Interviewer: The target is the DNA-binding domain of a bacterial methylated-DNA-[protein]-cysteine S-methyltransferase: MTAKEKIEQAAPAFVANLEGAKAEKWKADTMLIPSPAMIREAIAGIPKGETKTVVQLREELAEANGADVTCPRATTIGWYLVAEAAAEDATDDTPWWRLTRDGKPEPKLPGGRDGQRGKLAAEGVRI

The starting design is a 69-residue minibinder: SPYEDVDLDDPEQRRAFIEDLEELRRIARENGGLSPEERERFNAMLMVVALNPGDVEASRLAREITDAQ

Folding the sequences together gives this model.
């Protein structure tokens, strides 16, 4: 099953209620569980010459969807899946390289650290 | 949550998880929805499904349960 098919077949995004130990851990009552398609759309909004961290993306998604926080693991899974789908399809211009974990190159993206660094350098961004 | 540590790469855990989703689907279809306790259980399972987008069967079951409510 291709990465594109996984994005298309994935469950839709939803907001989960947090209770007990999870609510304490996250200091939050609600958590957005983003779909890969939601992550793709959010990444598509990052302009050429700019980057975002995964933390910034999660904060923006939580606010846009009326949730206190966004699930970090679902965000990362969606990011890697979106990047894989774009690497498999030359017509997919989703700018997955413009997202970083912490402003550093991410080794698990297509082409590894050097691939991401190269794509950003072509846009005038050095990391 | 009994699903927090479910590993869908483990065949026995996956089978049990899929059987639980199939049971929730049956309940949702028969009753036109889930009770509050059943919905809470379903939401916990949705977390697992969201973390495993490559599991098409789990994703399909989750969608069918959502649609039956």
């Amino acid at each position: 099953m291709t990465a594109k098919e996984k994005i298309e077949q994935a469950a839709p995004a939803f907001v989960a209620n947090l209770e007990g130990a999870k609510a304490e851990k996250w200091k939050a009552d609600t958590m957005l569980i983003p779909s890969p398609a939601m992550i793709r759309e959010a990444i598509a909004g990052i302009p050429k010459g700019e980057t975002k961290t995964v933390v910034q993306l999660r904060e923006e998604l939580a606010e846009a969807n009326g949730a206190d926080v966004t699930c970090p693991r679902a965000t990362t899974i969606g990011w890697y899946l979106v990047a894989e789908a774009a690497a498999e399809d030359a017509t997919d211009d989703t700018p997955w390289w413009r997202l970083t974990r912490d402003g550093k190159p991410e080794p698990k993206l297509p082409g590894g650290r050097d691939g991401q660094r190269g794509k950003l350098a072509a846009e005038g961004v050095r990391i | 949550s009994p699903y927090e540590d479910v590993d869908l790469d483990d065949p026995e855990q996956r089978r049990a998880f899929i059987e639980d989703l199939e049971e929730l689907r049956r309940i949702a279809r028969e009753n036109g929805g889930l009770s509050p306790e059943e919905r809470e259980r379903f939401n916990a399972m949705l977390m697992v499904v969201a973390l495993n987008p490559g599991d098409v069967e789990a994703s399909r079951l989750a969608r069918e349960i959502t649609d039956a409510q």

Where do they meet?

Designer: The binder's second helix sets Leu46 against target Phe14, Met47 against Ile33, and Leu51 against Arg73, Ala74 and Ile77. Just beyond it, binder Pro53 rests on Ile77 and Leu81, while the third helix meets target Met1 and the loop around Ala11. All structures and outcomes here are computer predictions, unconfirmed by experiment.

Interviewer: Take binder arginine 63 to glutamate. Would you keep it or drop it?

Designer: Drop it; predicted binding suffers badly. Arg63, on the third helix, hydrogen-bonds to the backbone of target Ala10 and lies against Pro12. Glutamate cannot donate that bond, a possible cause, though its placement is too uncertain to tell.

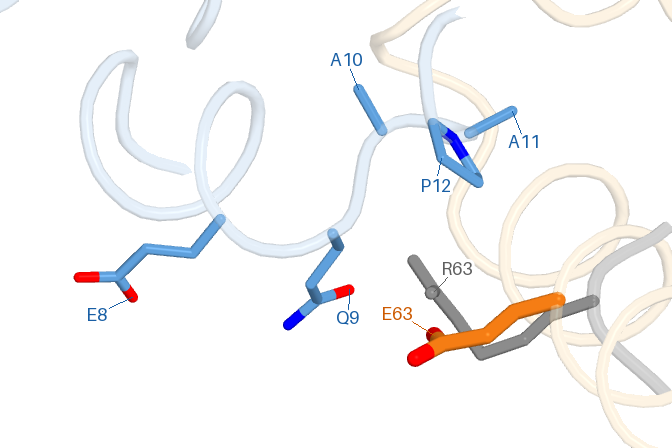
Arginine 63 to glutamate near target Gln9, Ala10, Ala11 and Pro12, with the old side chain gray, the new one orange and target residues blue. Only one of the repeated predictions is pictured each time, with dashes for its possible hydrogen bonds; the text follows the consensus of the predictions, so the two can differ.

Interviewer: Before I order leucine 46 to glutamine, does it hurt binding?

Designer: No, it's predicted to help. Both side chains lie against target Phe14, and binder Ser59 now meets Ala11. Glutamine's polar tip may suit a partly exposed spot, but the contacts don't settle that. This becomes the running best.

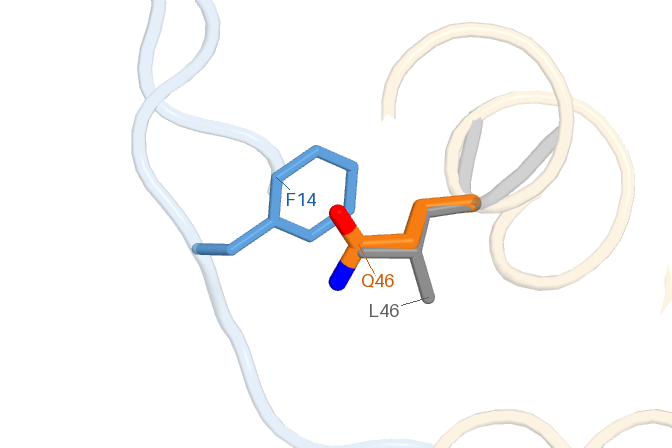
Leucine 46 to glutamine beside target Phe14.

Interviewer: Does serine 59 to asparagine improve binding, or is it a liability?

Designer: It improves predicted binding, and it stays. On the third helix, Ser59 only nestles against target Ala10 and Ala11. Asparagine keeps the Ala10 contact and hydrogen-bonds to Ala11's backbone, plausibly thanks to its longer reach. Binder Pro53 also gains a backbone hydrogen bond to target Gln9, while Val56 loses touch with that residue.

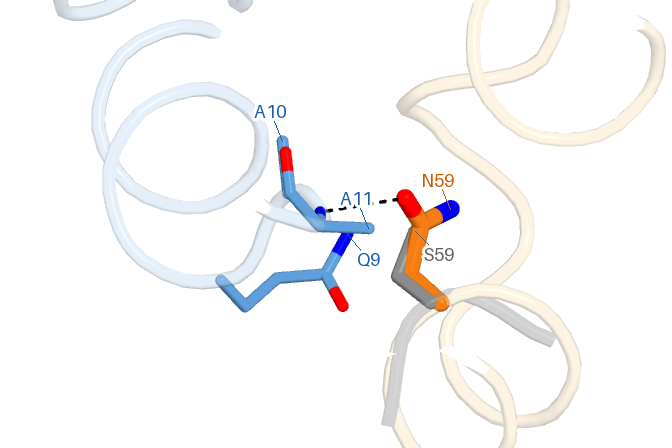
Serine 59 to asparagine beside target Gln9, Ala10 and Ala11.

Interviewer: Does valine 49 to alanine sacrifice binding strength?

Designer: Yes, the prediction is weaker. Val49, in the second helix, just grazes target Ala11, and alanine makes no lasting contact. Valine's bulk may fill a gap or support the binder's own fold.

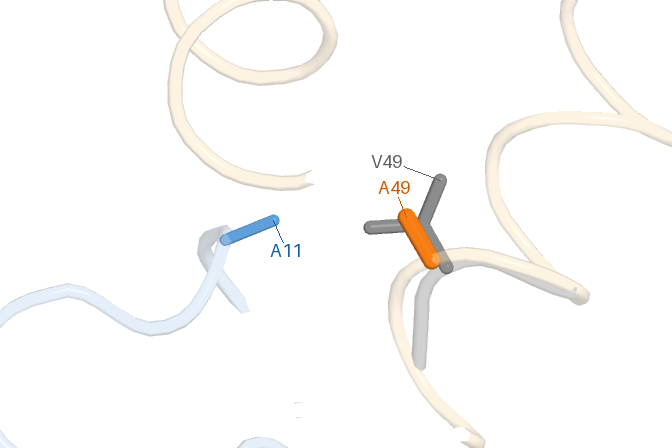
Valine 49 to alanine near target Ala11.

Interviewer: How would binding shift with glycine 54 to valine?

Designer: It's expected to weaken sharply. This loop glycine skims target Met1 and Lys6. Valine presses against Lys6, but the hydrogen bond from binder Pro53 to Gln9 disappears. The loop probably needs a shape that a branched residue resists.

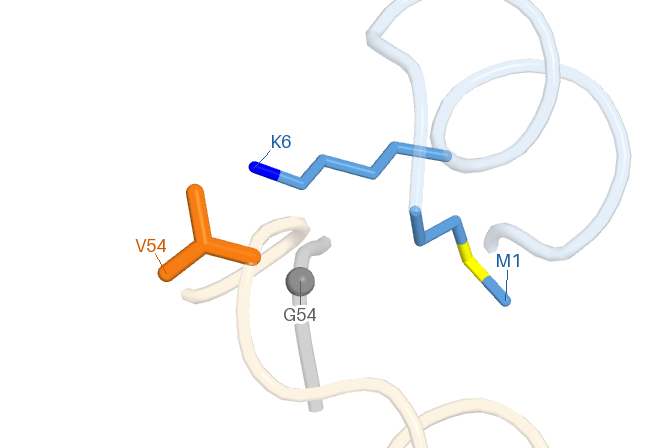
Glycine 54 to valine near target Met1 and Lys6.

Interviewer: I'm thinking about valine 56 to glutamate. Worth it?

Designer: Probably, yes; a gain is predicted. Val56, on the third helix, contacts target Met1. Glutamate keeps that contact and reaches Gln9 too, so length may be what helps. It joins Gln46 and Asn59 in the running best.

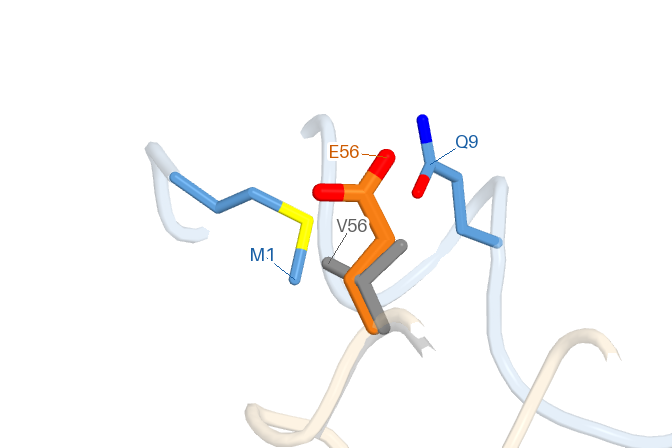
Valine 56 to glutamate beside target Met1 and Gln9.

Interviewer: And valine 49 to serine: keep or drop?

Designer: Drop it; modelled binding falls steeply. The light touch on target Ala11 goes, and binder Met47 leaves Phe14, although Arg63 picks up Pro12. Together with alanine, this suggests the position needs nonpolar bulk.

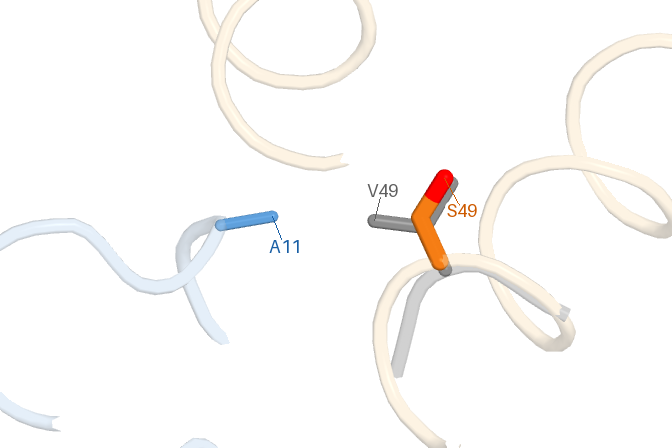
Valine 49 to serine near target Ala11.

Interviewer: Before glutamine 46 to tryptophan goes on the order sheet, does it hurt?

Designer: Yes, predicted binding suffers greatly. Tryptophan extends the contact from target Phe14 to Ala11 and Pro12, but binder Arg63 stops packing on Gln9. The large ring may crowd the target loop that the third helix holds.

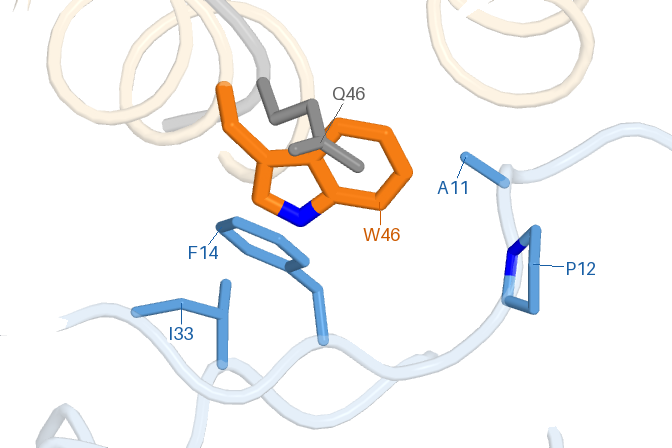
Glutamine 46 to tryptophan among target Ala11, Pro12, Phe14 and Ile33.

Interviewer: Is arginine 63 to tyrosine an improvement or a liability?

Designer: A serious liability, by prediction. In the running best, Arg63 hydrogen-bonds to the backbone of target Gln9 and lies along Gln9 and Ala11. Tyrosine touches Ala11 and Pro12 without that bond. Given the glutamate result, this loop seems to want a long, flexible hydrogen-bond donor.

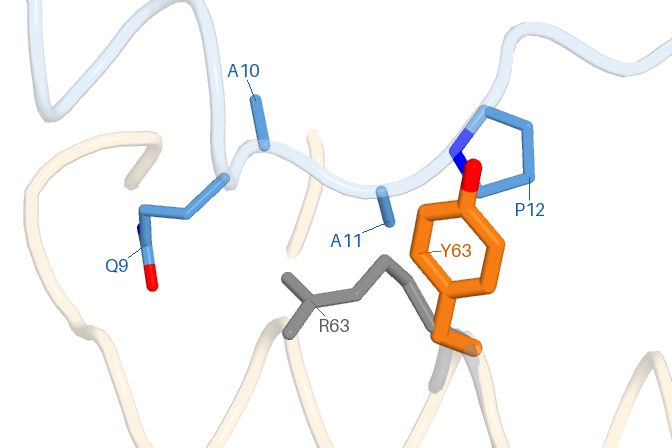
Arginine 63 to tyrosine beside target Gln9, Ala10, Ala11 and Pro12.

Interviewer: Does glutamate 56 to aspartate cost any strength?

Designer: Yes, computed strength drops. Aspartate has the same charge but is a carbon shorter, and it keeps target Met1 while losing Gln9. That points toward reach.

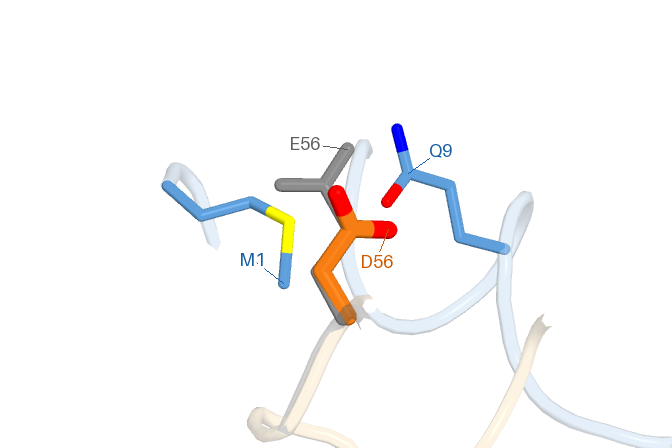
Glutamate 56 to aspartate near target Met1 and Gln9.

Interviewer: What would asparagine 43 to serine do to binding?

Designer: It's predicted to strengthen it, so the running best takes Ser43. From the second helix, asparagine brushes target Phe14, and serine brushes both Phe14 and Ala16. A smaller residue may let the helix settle against that strand, though such faint contacts explain little.

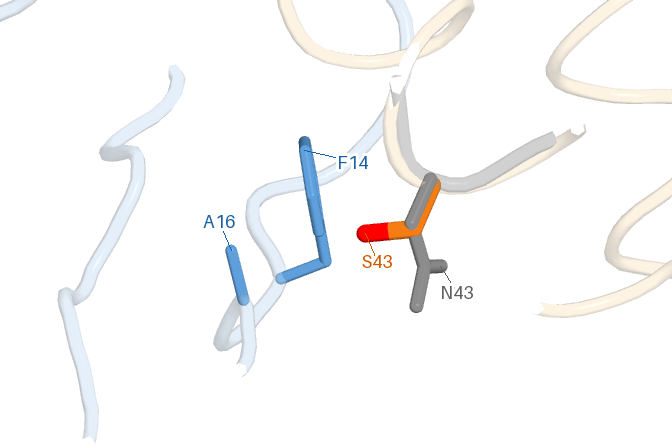
Asparagine 43 to serine near target Phe14 and Ala16.

Interviewer: Is methionine 47 to glutamine worth it?

Designer: Not for binding; little change is expected. Glutamine retains methionine's contact with target Ile33 and adds Phe14, to no evident benefit. Met47 stays.

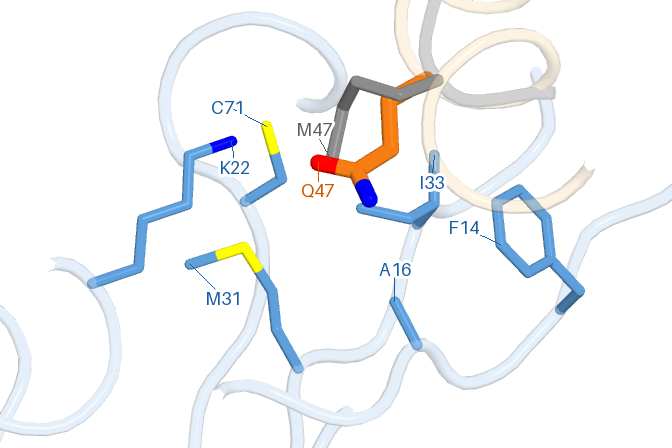
Methionine 47 to glutamine near target Phe14, Met31 and Ile33.

Interviewer: Would you keep or drop methionine 47 to tyrosine?

Designer: Either way; predicted binding hardly shifts. Tyrosine also rests on target Ile33, so this spot apparently accepts quite different side chains that can cover it. The running best is unchanged.

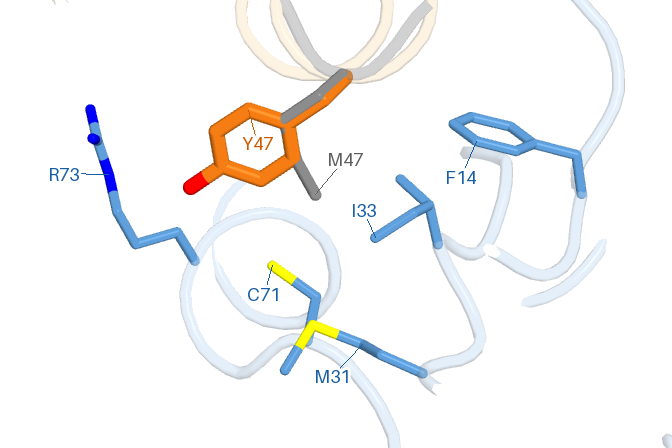
Methionine 47 to tyrosine near target Phe14, Met31, Ile33 and Arg73.

Interviewer: Before I order alanine 62 to serine, does that swap hurt?

Designer: Yes, a large loss is predicted. Ala62, in the third helix, lightly touches target Ala11. Serine has no steady contact, and neighbouring Arg63 loses its packing against Gln9 and Ala11. A hydroxyl may sit poorly in this nonpolar spot, or unsettle the helix.

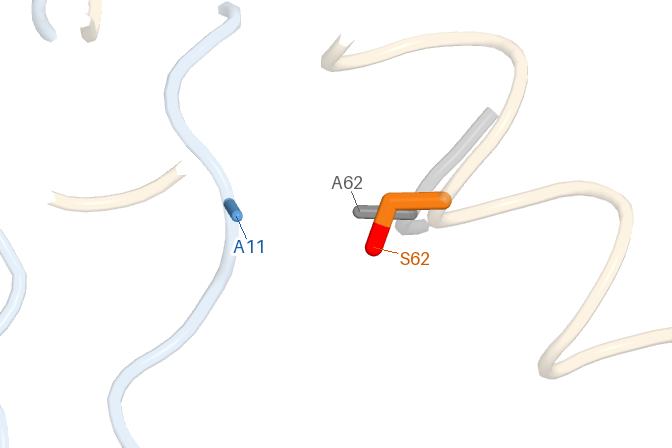
Alanine 62 to serine near target Ala11.

Interviewer: Does serine 43 to histidine help, or is it a liability?

Designer: It's a predicted liability. Histidine leans more firmly on target Ala16 but gives up the brush with Phe14. Serine outdoes both larger residues here, which suggests space is limited.

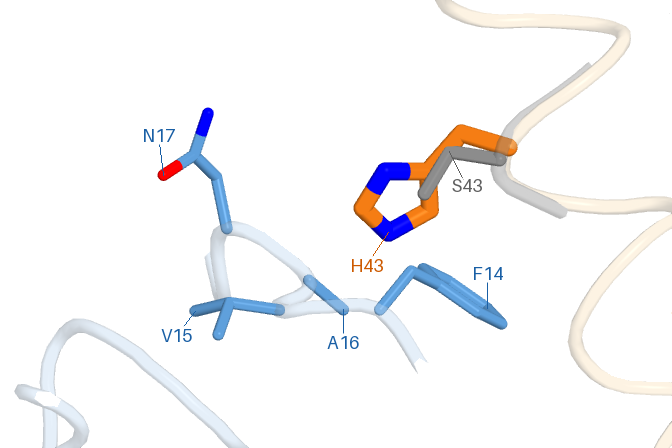
Serine 43 to histidine near target Phe14, Val15, Ala16 and Asn17.

Interviewer: With Ser43 now in place, does glutamate 56 to aspartate sacrifice strength?

Designer: Yes, the prediction is again weaker. In this round both residues contact only target Met1, so losing Gln9 cannot be the whole explanation. The contacts don't reveal the difference.

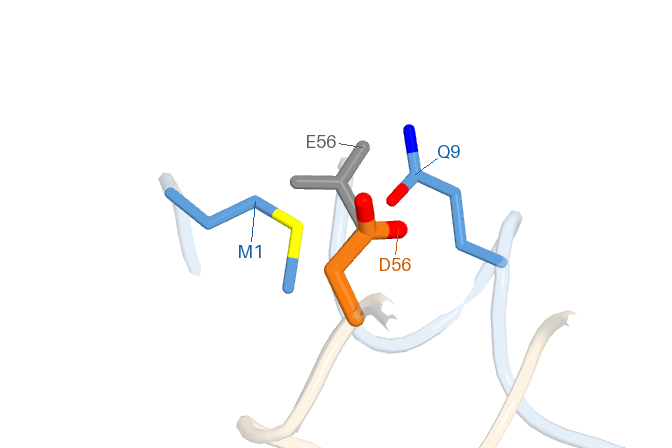
Glutamate 56 to aspartate in the Ser43 design, near target Met1 and Gln9.

Interviewer: How would binding shift with glutamate 56 to glutamine?

Designer: It's expected to stay about level. Glutamine touches target Met1 just as glutamate does, with similar length and no charge. Since valine and aspartate both fare worse, length seems to matter more than charge. Glu56 stays.

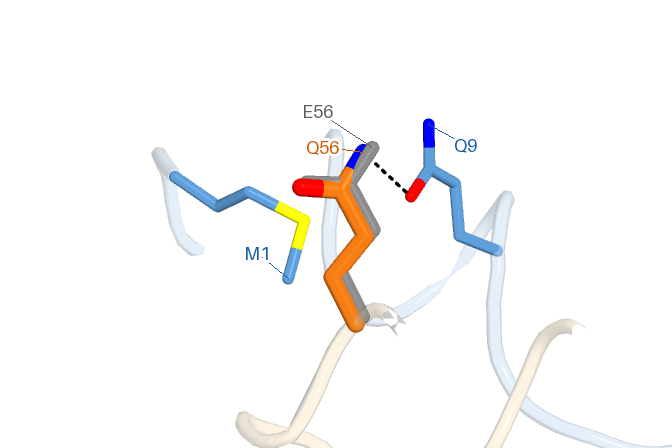
Glutamate 56 to glutamine near target Met1 and Gln9.

Interviewer: Which design comes out best overall?

Designer: The one carrying Ser43, Gln46, Glu56 and Asn59. Its interface is confidently modelled, and its predicted binding is far better than the starting design's.

Its sequence is: SPYEDVDLDDPEQRRAFIEDLEELRRIARENGGLSPEERERFSAMQMVVALNPGDEEANRLAREITDAQ

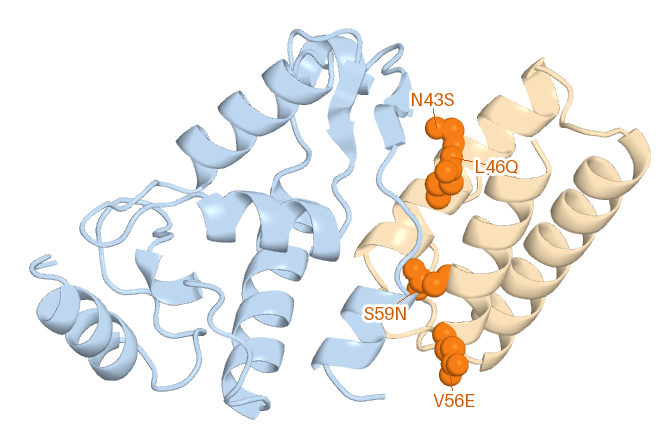
The final complex, with the target pale blue, the binder pale orange and side chains that differ from the start shown as orange spheres.

Interviewer: So what does this target want from a binder?

Designer: The predictions favor hydrogen bonds to its loop backbone, from binder Asn59 to Ala11 and from Arg63 to Gln9. They favor a long side chain at 56 against target Met1, either glutamate or glutamine, medium-sized glutamine at 46 against Phe14, and small serine at 43. Position 47 covers target Ile33 about equally well as methionine, glutamine or tyrosine.

Binder Leu51 and Pro53 supply nonpolar packing around target Ile77, though no swap tests them. The like-charge pairing of binder Glu40 with target Glu19 is also untested.

The predictions argue against replacing Arg63, putting bulky rings at 43 or 46, shortening 56, or placing valine at Gly54. They also favor keeping nonpolar Val49 and Ala62 beside target Ala11: both hardly touch it, yet serine at either position brings a large predicted loss.